Designing a minibinder against a reactivating factor's small subunit

The surface our binder covers is a patch of leucines, prolines and aromatic rings, interspersed with polar side chains and exposed backbone. It belongs to the small subunit of the diol dehydratase-reactivating factor from Klebsiella michiganensis.

Here is the target: MNGNHSAPAIAIAVIDGCDGLWREVLLGIEEEGIPFRLQHHPAGEVVDSAWQAARSSPLLVGIACDRHMLVVHYKNLPASAPLFTLMHHQDSQAHRNTGNNAARLVKGIPFRDLNSEATGEQQDE

And here is the starting binder, 63 residues with three helices: QSASEEMKKYLVEKFKREIKKHPFKSKEEKDEMIEDLEEIREDGPYESLRSLAEAFIKYLKSQ

Backbone model:
Amino acid sequence: MNGNHSAPAIAIAVIDGCDGLWREVLLGIEEEGIPFRLQHHPAGEVVDSAWQAARSSPLLVGIACDRHMLVVHYKNLPASAPLFTLMHHQDSQAHRNTGNNAARLVKGIPFRDLNSEATGEQQDE
Amino acid sequence: QSASEEMKKYLVEKFKREIKKHPFKSKEEKDEMIEDLEEIREDGPYESLRSLAEAFIKYLKSQ
């Protein structure tokens, strides 16, 4: 009951202690001025974990990461359909932009490099 | 502002596309999402988030 008075923050589900791999993403969120909180999980599927994180946040934005990928989700999207997916092997600018965009969703301002045409990602089987 | 409207339009468009790809399994599931969105509209800490919830509600109720 006590302790629910934390400032609203983006919830970040860190799977298997991976947060050190995603520091550039965290810096991207921080530079936009939106708080985040890490939630450590021993295991989990990244997409669902991001959605659950979004559900736990008053800011409605959730992030989850494992050693290979990071997912930005929004509570009001279907659980299987996140906003952004980032592979760890993408460059630091992609990492930074992803953090920026999670925060910008909260602020209601335009995303950076919203186009994913450069990566060419479409659904595959 | 027009930038805020563009972001809202983008997210609503994505929402519509994803709902079509993954239809609600039941009316109960749809009603639960509407209830959640109504809570966000009432309690959301940023006006941008409240406005987005309103747009999602309008879409869902128009279906």

Every structure and every shift in binding here comes from computation, with no measurement to confirm it. Each variant is made from, and compared with, the best design so far, which we call the baseline.

We begin in the binder's first helix with Met7Gln/Tyr10Leu, and predicted binding is weaker. Met7 originally rests against target Leu105, Gly108 and Phe111, while Tyr10 grazes that same phenylalanine. The variant cannot be placed reliably, so its contacts offer no explanation.

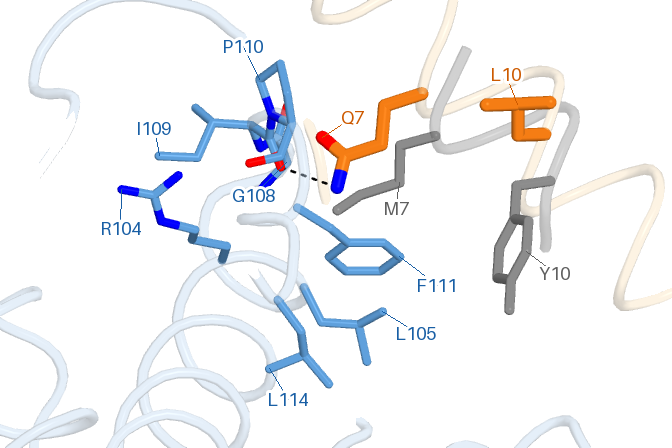
Met7Gln/Tyr10Leu near target Leu105 and Phe111, with old side chains gray, new ones orange and target residues blue. These views use one predicted model apiece and draw its polar contacts as dashes; the text goes by what most predictions agree on, which may be fewer bonds.

With Met7Gly alone, predicted binding is stronger. Glycine keeps only a glancing contact with target Phe111, and binder His22 loses its hydrogen bond to target Ser80. These losses do not explain the gain, but this becomes our baseline.

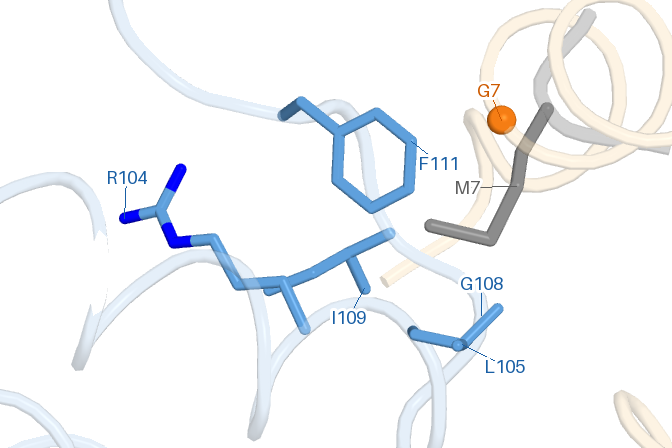
Met7Gly beside target Leu105, Gly108 and Phe111.

Next, Gly7Met/Leu11Met makes predicted binding much stronger. Met7 recovers its original contacts. Met11 keeps leucine's partners, target Leu83, Leu105 and Phe111, and also reaches target Tyr74. This new baseline differs from the start only by Leu11Met, which suggests that a longer, unbranched side chain fills this hydrophobic site better.

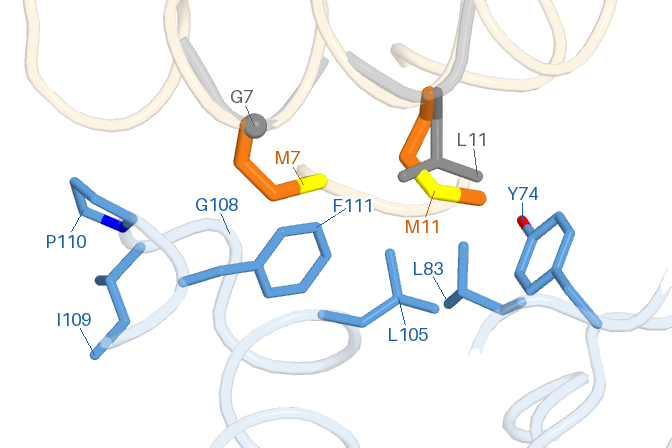
Gly7Met/Leu11Met among target Tyr74, Leu83, Leu105 and Phe111.

Ser4Glu, in the binder's opening loop, weakens predicted binding. Either residue merely brushes target Gly108, so there is no clear local cause. Elsewhere, binder Phe15 and His22 lose contact with target Asn76 and Pro78, respectively. We keep serine.

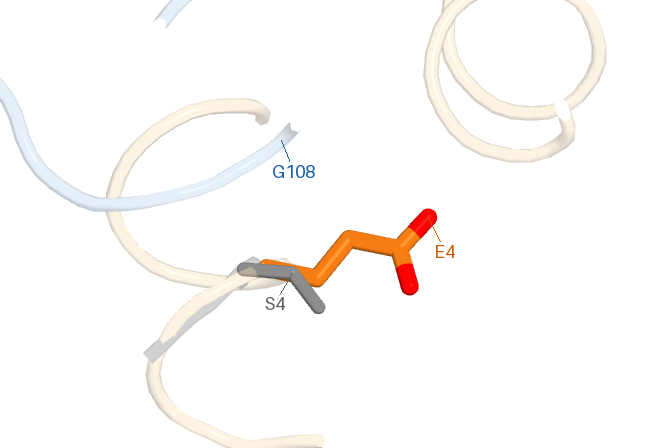
Ser4Glu next to target Gly108.

For Ala3Phe/Leu49Phe, predicted binding is much weaker. Binder position 3 lets go of target Pro110. In the third helix, Phe49 retains target Leu60 and Tyr74 but trades Leu59 for Leu105 and Val106. The ring may be too bulky here, though either substitution could be responsible.

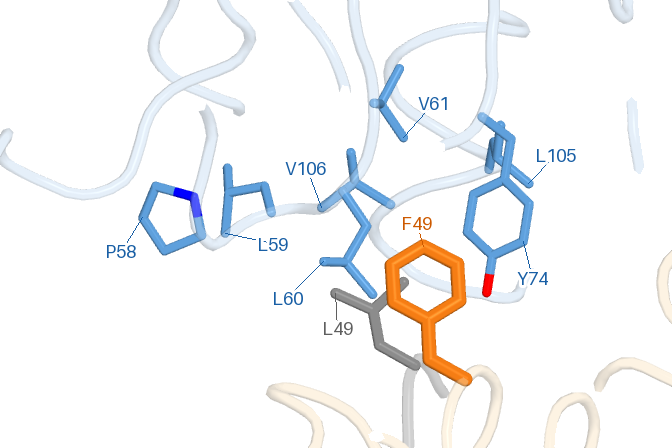
Leu49Phe among target Leu59, Leu60, Tyr74 and Val106.

Met7Arg/Met11Leu also gives much weaker predicted binding. Arg7 hydrogen-bonds to the backbone of target Leu105 but brings a charge into nonpolar surroundings, while Leu11 no longer reaches target Tyr74. Both changes plausibly cost something, and both methionines stay.

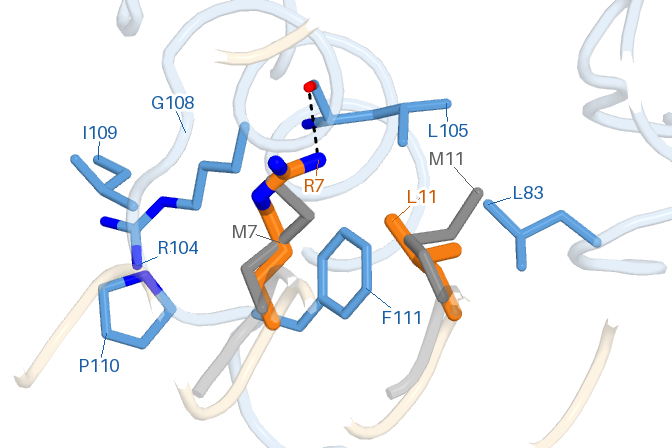
Met7Arg/Met11Leu near target Leu83, Leu105 and Phe111.

In the second helix, Asp36Glu leaves predicted binding about the same. Aspartate forms a salt bridge with target Lys75 and a hydrogen bond to target Asn76. The longer glutamate keeps both and adds a salt bridge to target Arg55, with no evident benefit, so the baseline stands.

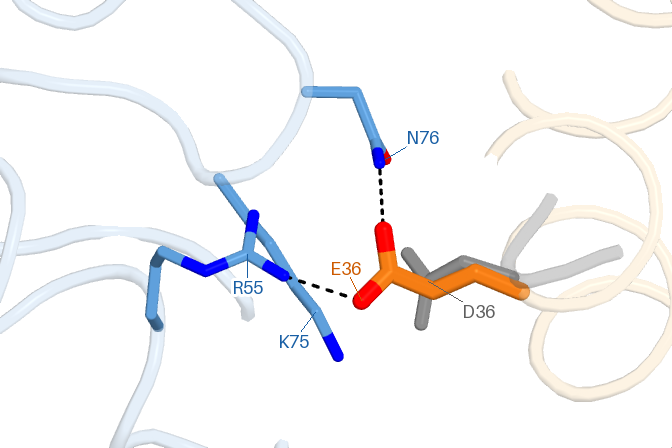
Asp36Glu with target Arg55, Lys75 and Asn76.

Now take Ser48Met/Leu49Val, where predicted binding is much weaker. Ser48 hydrogen-bonds to the backbone of target Val106; methionine has no hydroxyl and lies against target Gly108 instead. The shorter Val49 loses target Leu59. Either the missing bond or the thinner packing could matter.

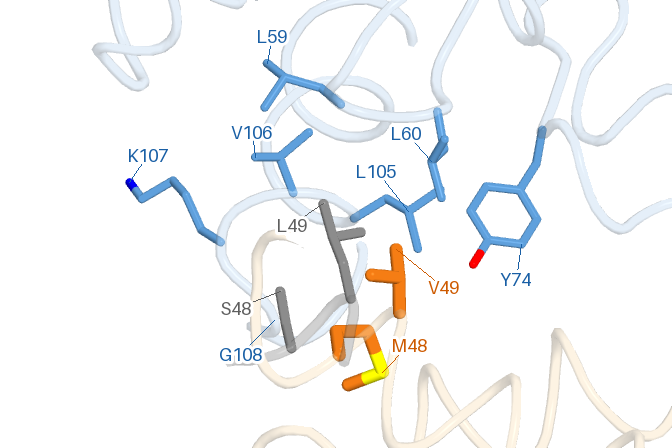
Ser48Met/Leu49Val near target Leu59, Leu60, Val106 and Gly108.

Tyr46Val/Phe56Tyr weakens predicted binding, and the binder sits differently. Position 46 leaves target Ile34, Leu59 and Val106 for Leu105, Gly108 and Phe111. Position 56 leaves target Tyr74 and Asn76 and only skims Leu77. The original rings may help set the binder's orientation, but we cannot separate their roles.

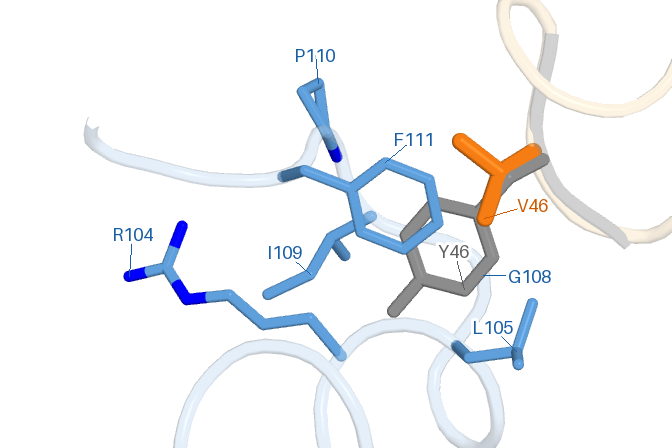
Tyr46Val near target Leu105, Gly108 and Phe111, with the old binder laid onto the new pose.

With Asp43Arg/Gly44Ser, at the end of the second helix, predicted binding is stronger. Neither position touches the target steadily, before or after. Elsewhere, binder Tyr10 gains target Phe84 and binder Ser48 adds a hydrogen bond to the backbone of target Leu105, while some first-helix contacts disappear. The effect may be indirect, and we carry both substitutions forward.

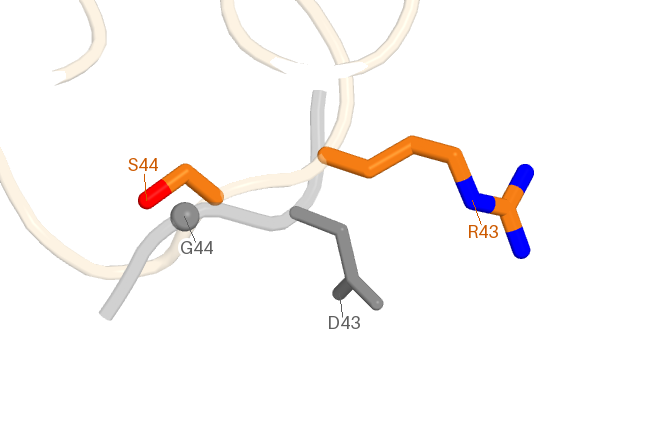
Asp43Arg/Gly44Ser, with no target residue close enough to draw.

Met11Leu/Glu28Lys makes predicted binding much weaker, and no dependable pose emerges. In the baseline, Met11 nestles among target Tyr74, Leu83, Leu105 and Phe111, whereas binder Glu28 has no steady target partner. The earlier comparison points toward losing methionine, although the charge reversal may contribute.

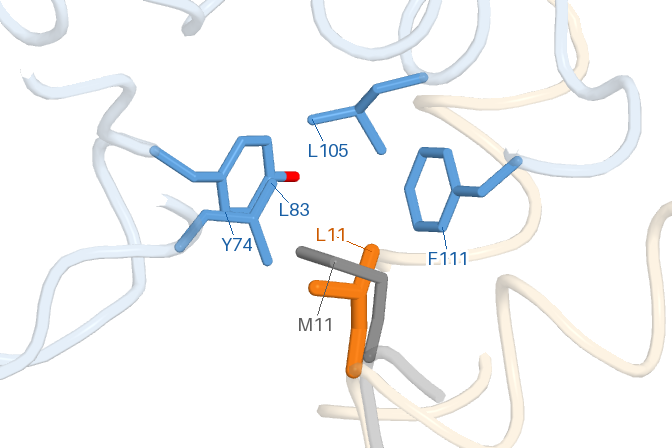
Met11Leu among target Tyr74, Leu83, Leu105 and Phe111.

Asp36Glu returns on the newer baseline, and this time predicted binding is weaker. Glutamate reaches target Arg55 but gives up Lys75 and Asn76, apparently a poor exchange. The same substitution can therefore behave differently when other parts of the binder have changed.

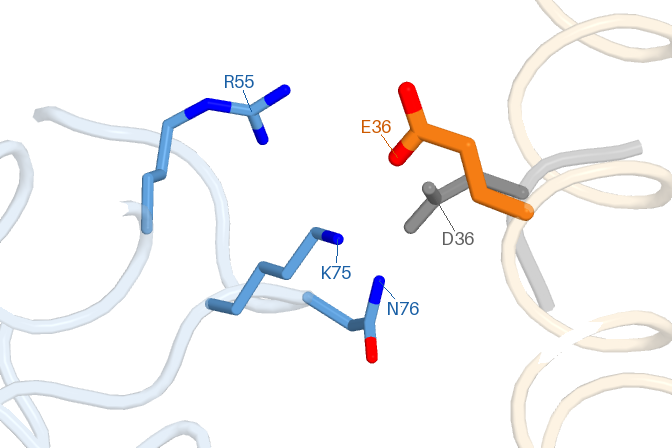
Asp36Glu beside target Arg55, Lys75 and Asn76.

For Glu18Ala/Ser48Gly, predicted binding is weaker. Ala18 keeps target Pro78 but loses Ala81, and Gly48 gives up the hydrogen bonds to the backbone of target Leu105 and Val106. Binder Asp36 also loses its polar partners, so the cost may be spread across the interface.

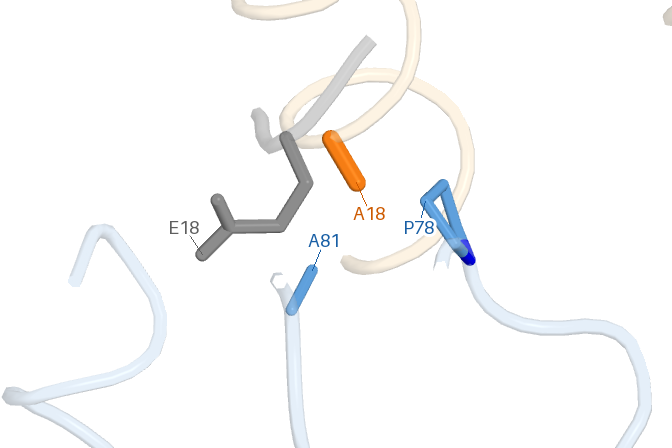
Glu18Ala beside target Pro78 and Ala81.

Tyr10Met/Phe56Gln leaves predicted binding much weaker and the binder's placement uncertain. The baseline's Tyr10 covers target Phe84, Phe111 and Leu114, and its Phe56 meets target Tyr74 and Asn76. Flexible chains may replace those broad rings poorly, though neither substitution is tested alone.

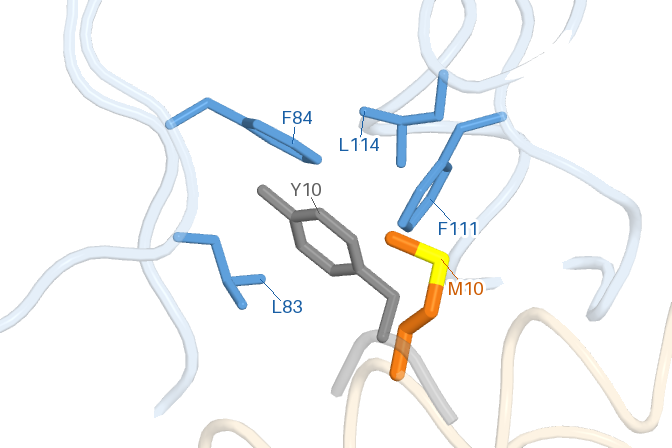
Tyr10Met near target Phe84, Phe111 and Leu114.

With Ala3Asn/Leu37Ser, predicted binding is much weaker. Position 3 moves from a light touch on target Gly108 to contact with Pro110. Position 37 swaps packing against target Asn76 for a hydrogen bond, and binder Lys14 and Phe15 both lose target Leu77. The new bond may not repay the lost packing.

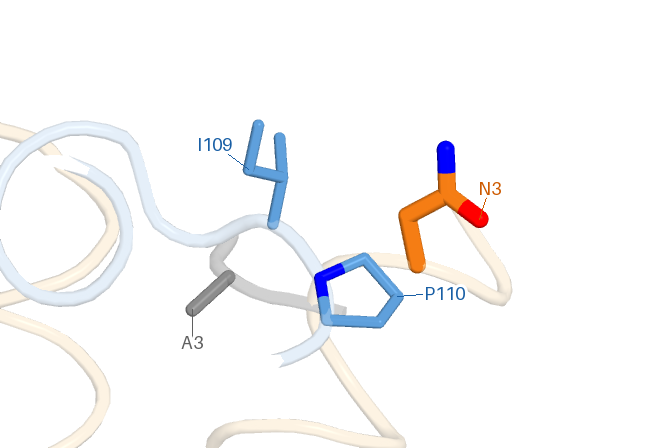
Ala3Asn near target Ile109 and Pro110, with the old binder laid onto the new pose.

Back in the first helix, Lys14Gly/Glu18Leu gives much weaker predicted binding, without a trustworthy pose. In the baseline, Lys14 lies along target Leu77 and hydrogen-bonds to the backbone of target Pro82, while Glu18 meets target Pro78 and Ala81. Glycine removes lysine's reach and may loosen the helix, but leucine's share is unknown.

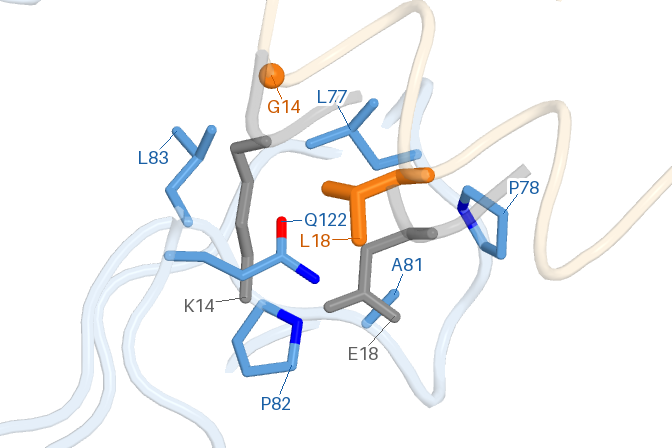
Lys14Gly/Glu18Leu near target Leu77, Pro78, Ala81 and Pro82.

Leu37Gln, on its own, makes predicted binding much weaker. Glutamine still lies against target Asn76 and even adds a hydrogen bond. However, binder Asp36 loses its salt bridge to target Lys75, and binder Phe15 loses target Leu77. Together with the serine variant, this suggests that nonpolar leucine helps hold its neighbors in place.

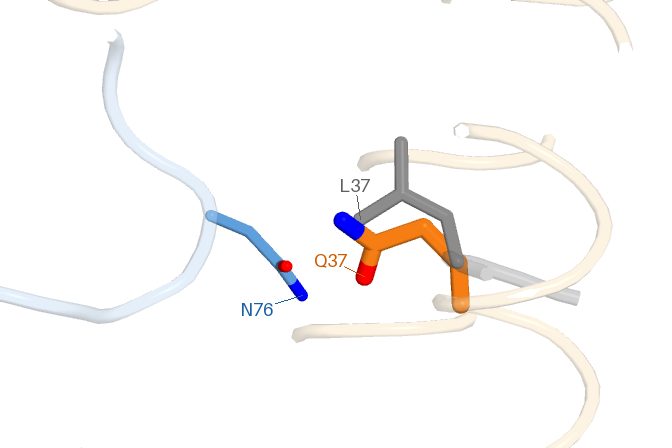
Leu37Gln beside target Asn76.

For Ala3His/Lys14Asp, predicted binding is much weaker, and the binder finds no convincing position. Ala3 has only a faint contact with target Gly108 to lose. Short, negative aspartate cannot donate lysine's hydrogen bond to target Pro82, a plausible cause that this pair does not isolate.

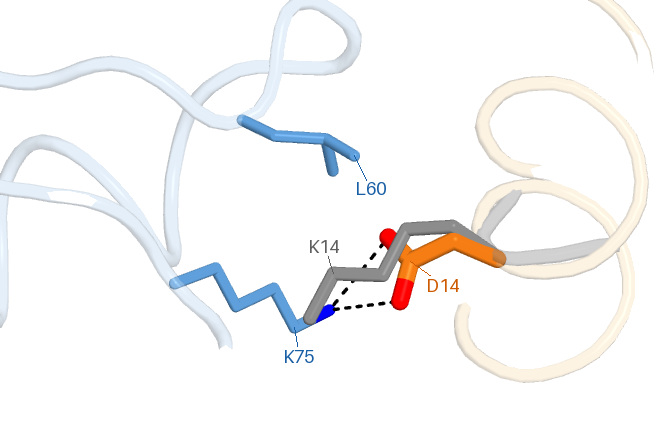
Lys14Asp with target Leu60 and Lys75, the old binder laid onto the new pose.

The best design overall thus carries Leu11Met/Asp43Arg/Gly44Ser. Its predicted binding is much stronger than the starting design's, and its interface is modelled with confidence.

Here is its sequence: QSASEEMKKYMVEKFKREIKKHPFKSKEEKDEMIEDLEEIRERSPYESLRSLAEAFIKYLKSQ

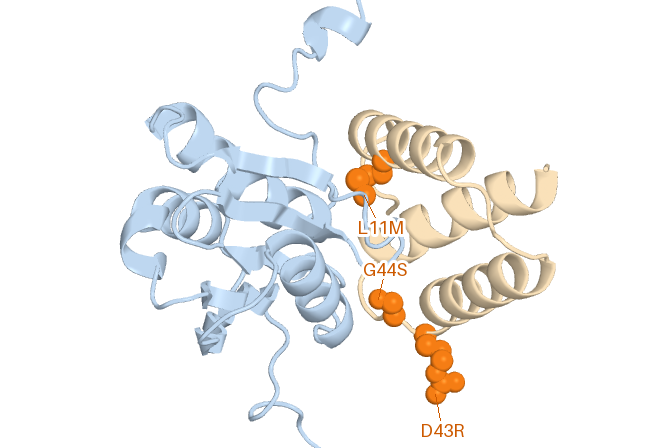
The final complex, with the target pale blue, the binder pale orange and the Leu11Met/Asp43Arg/Gly44Ser side chains as orange spheres.

So what does this target want from a binder? Most clearly, the predictions favor a long, flexible, nonpolar methionine at binder position 11, reaching target Tyr74 as well as Leu83, Leu105 and Phe111. They also favor leucine at binder position 37 and a short acid at 36, facing target Lys75 and Asn76.

On the less direct evidence of paired substitutions, they favor keeping the binder's aromatic rings at 10, 46 and 56, leucine at 49, and Lys14 and Ser48 as hydrogen-bond donors to the target's backbone. Binder Arg43 and Ser44 help as a pair without steady target contact. Position 7 accepts methionine or glycine, while variants with glutamine or arginine there fare worse.

The predictions argue against polar replacements for binder Leu37, against glutamate at position 4, and against assuming that an added hydrogen bond or salt bridge will make up for disturbing the contacts around it.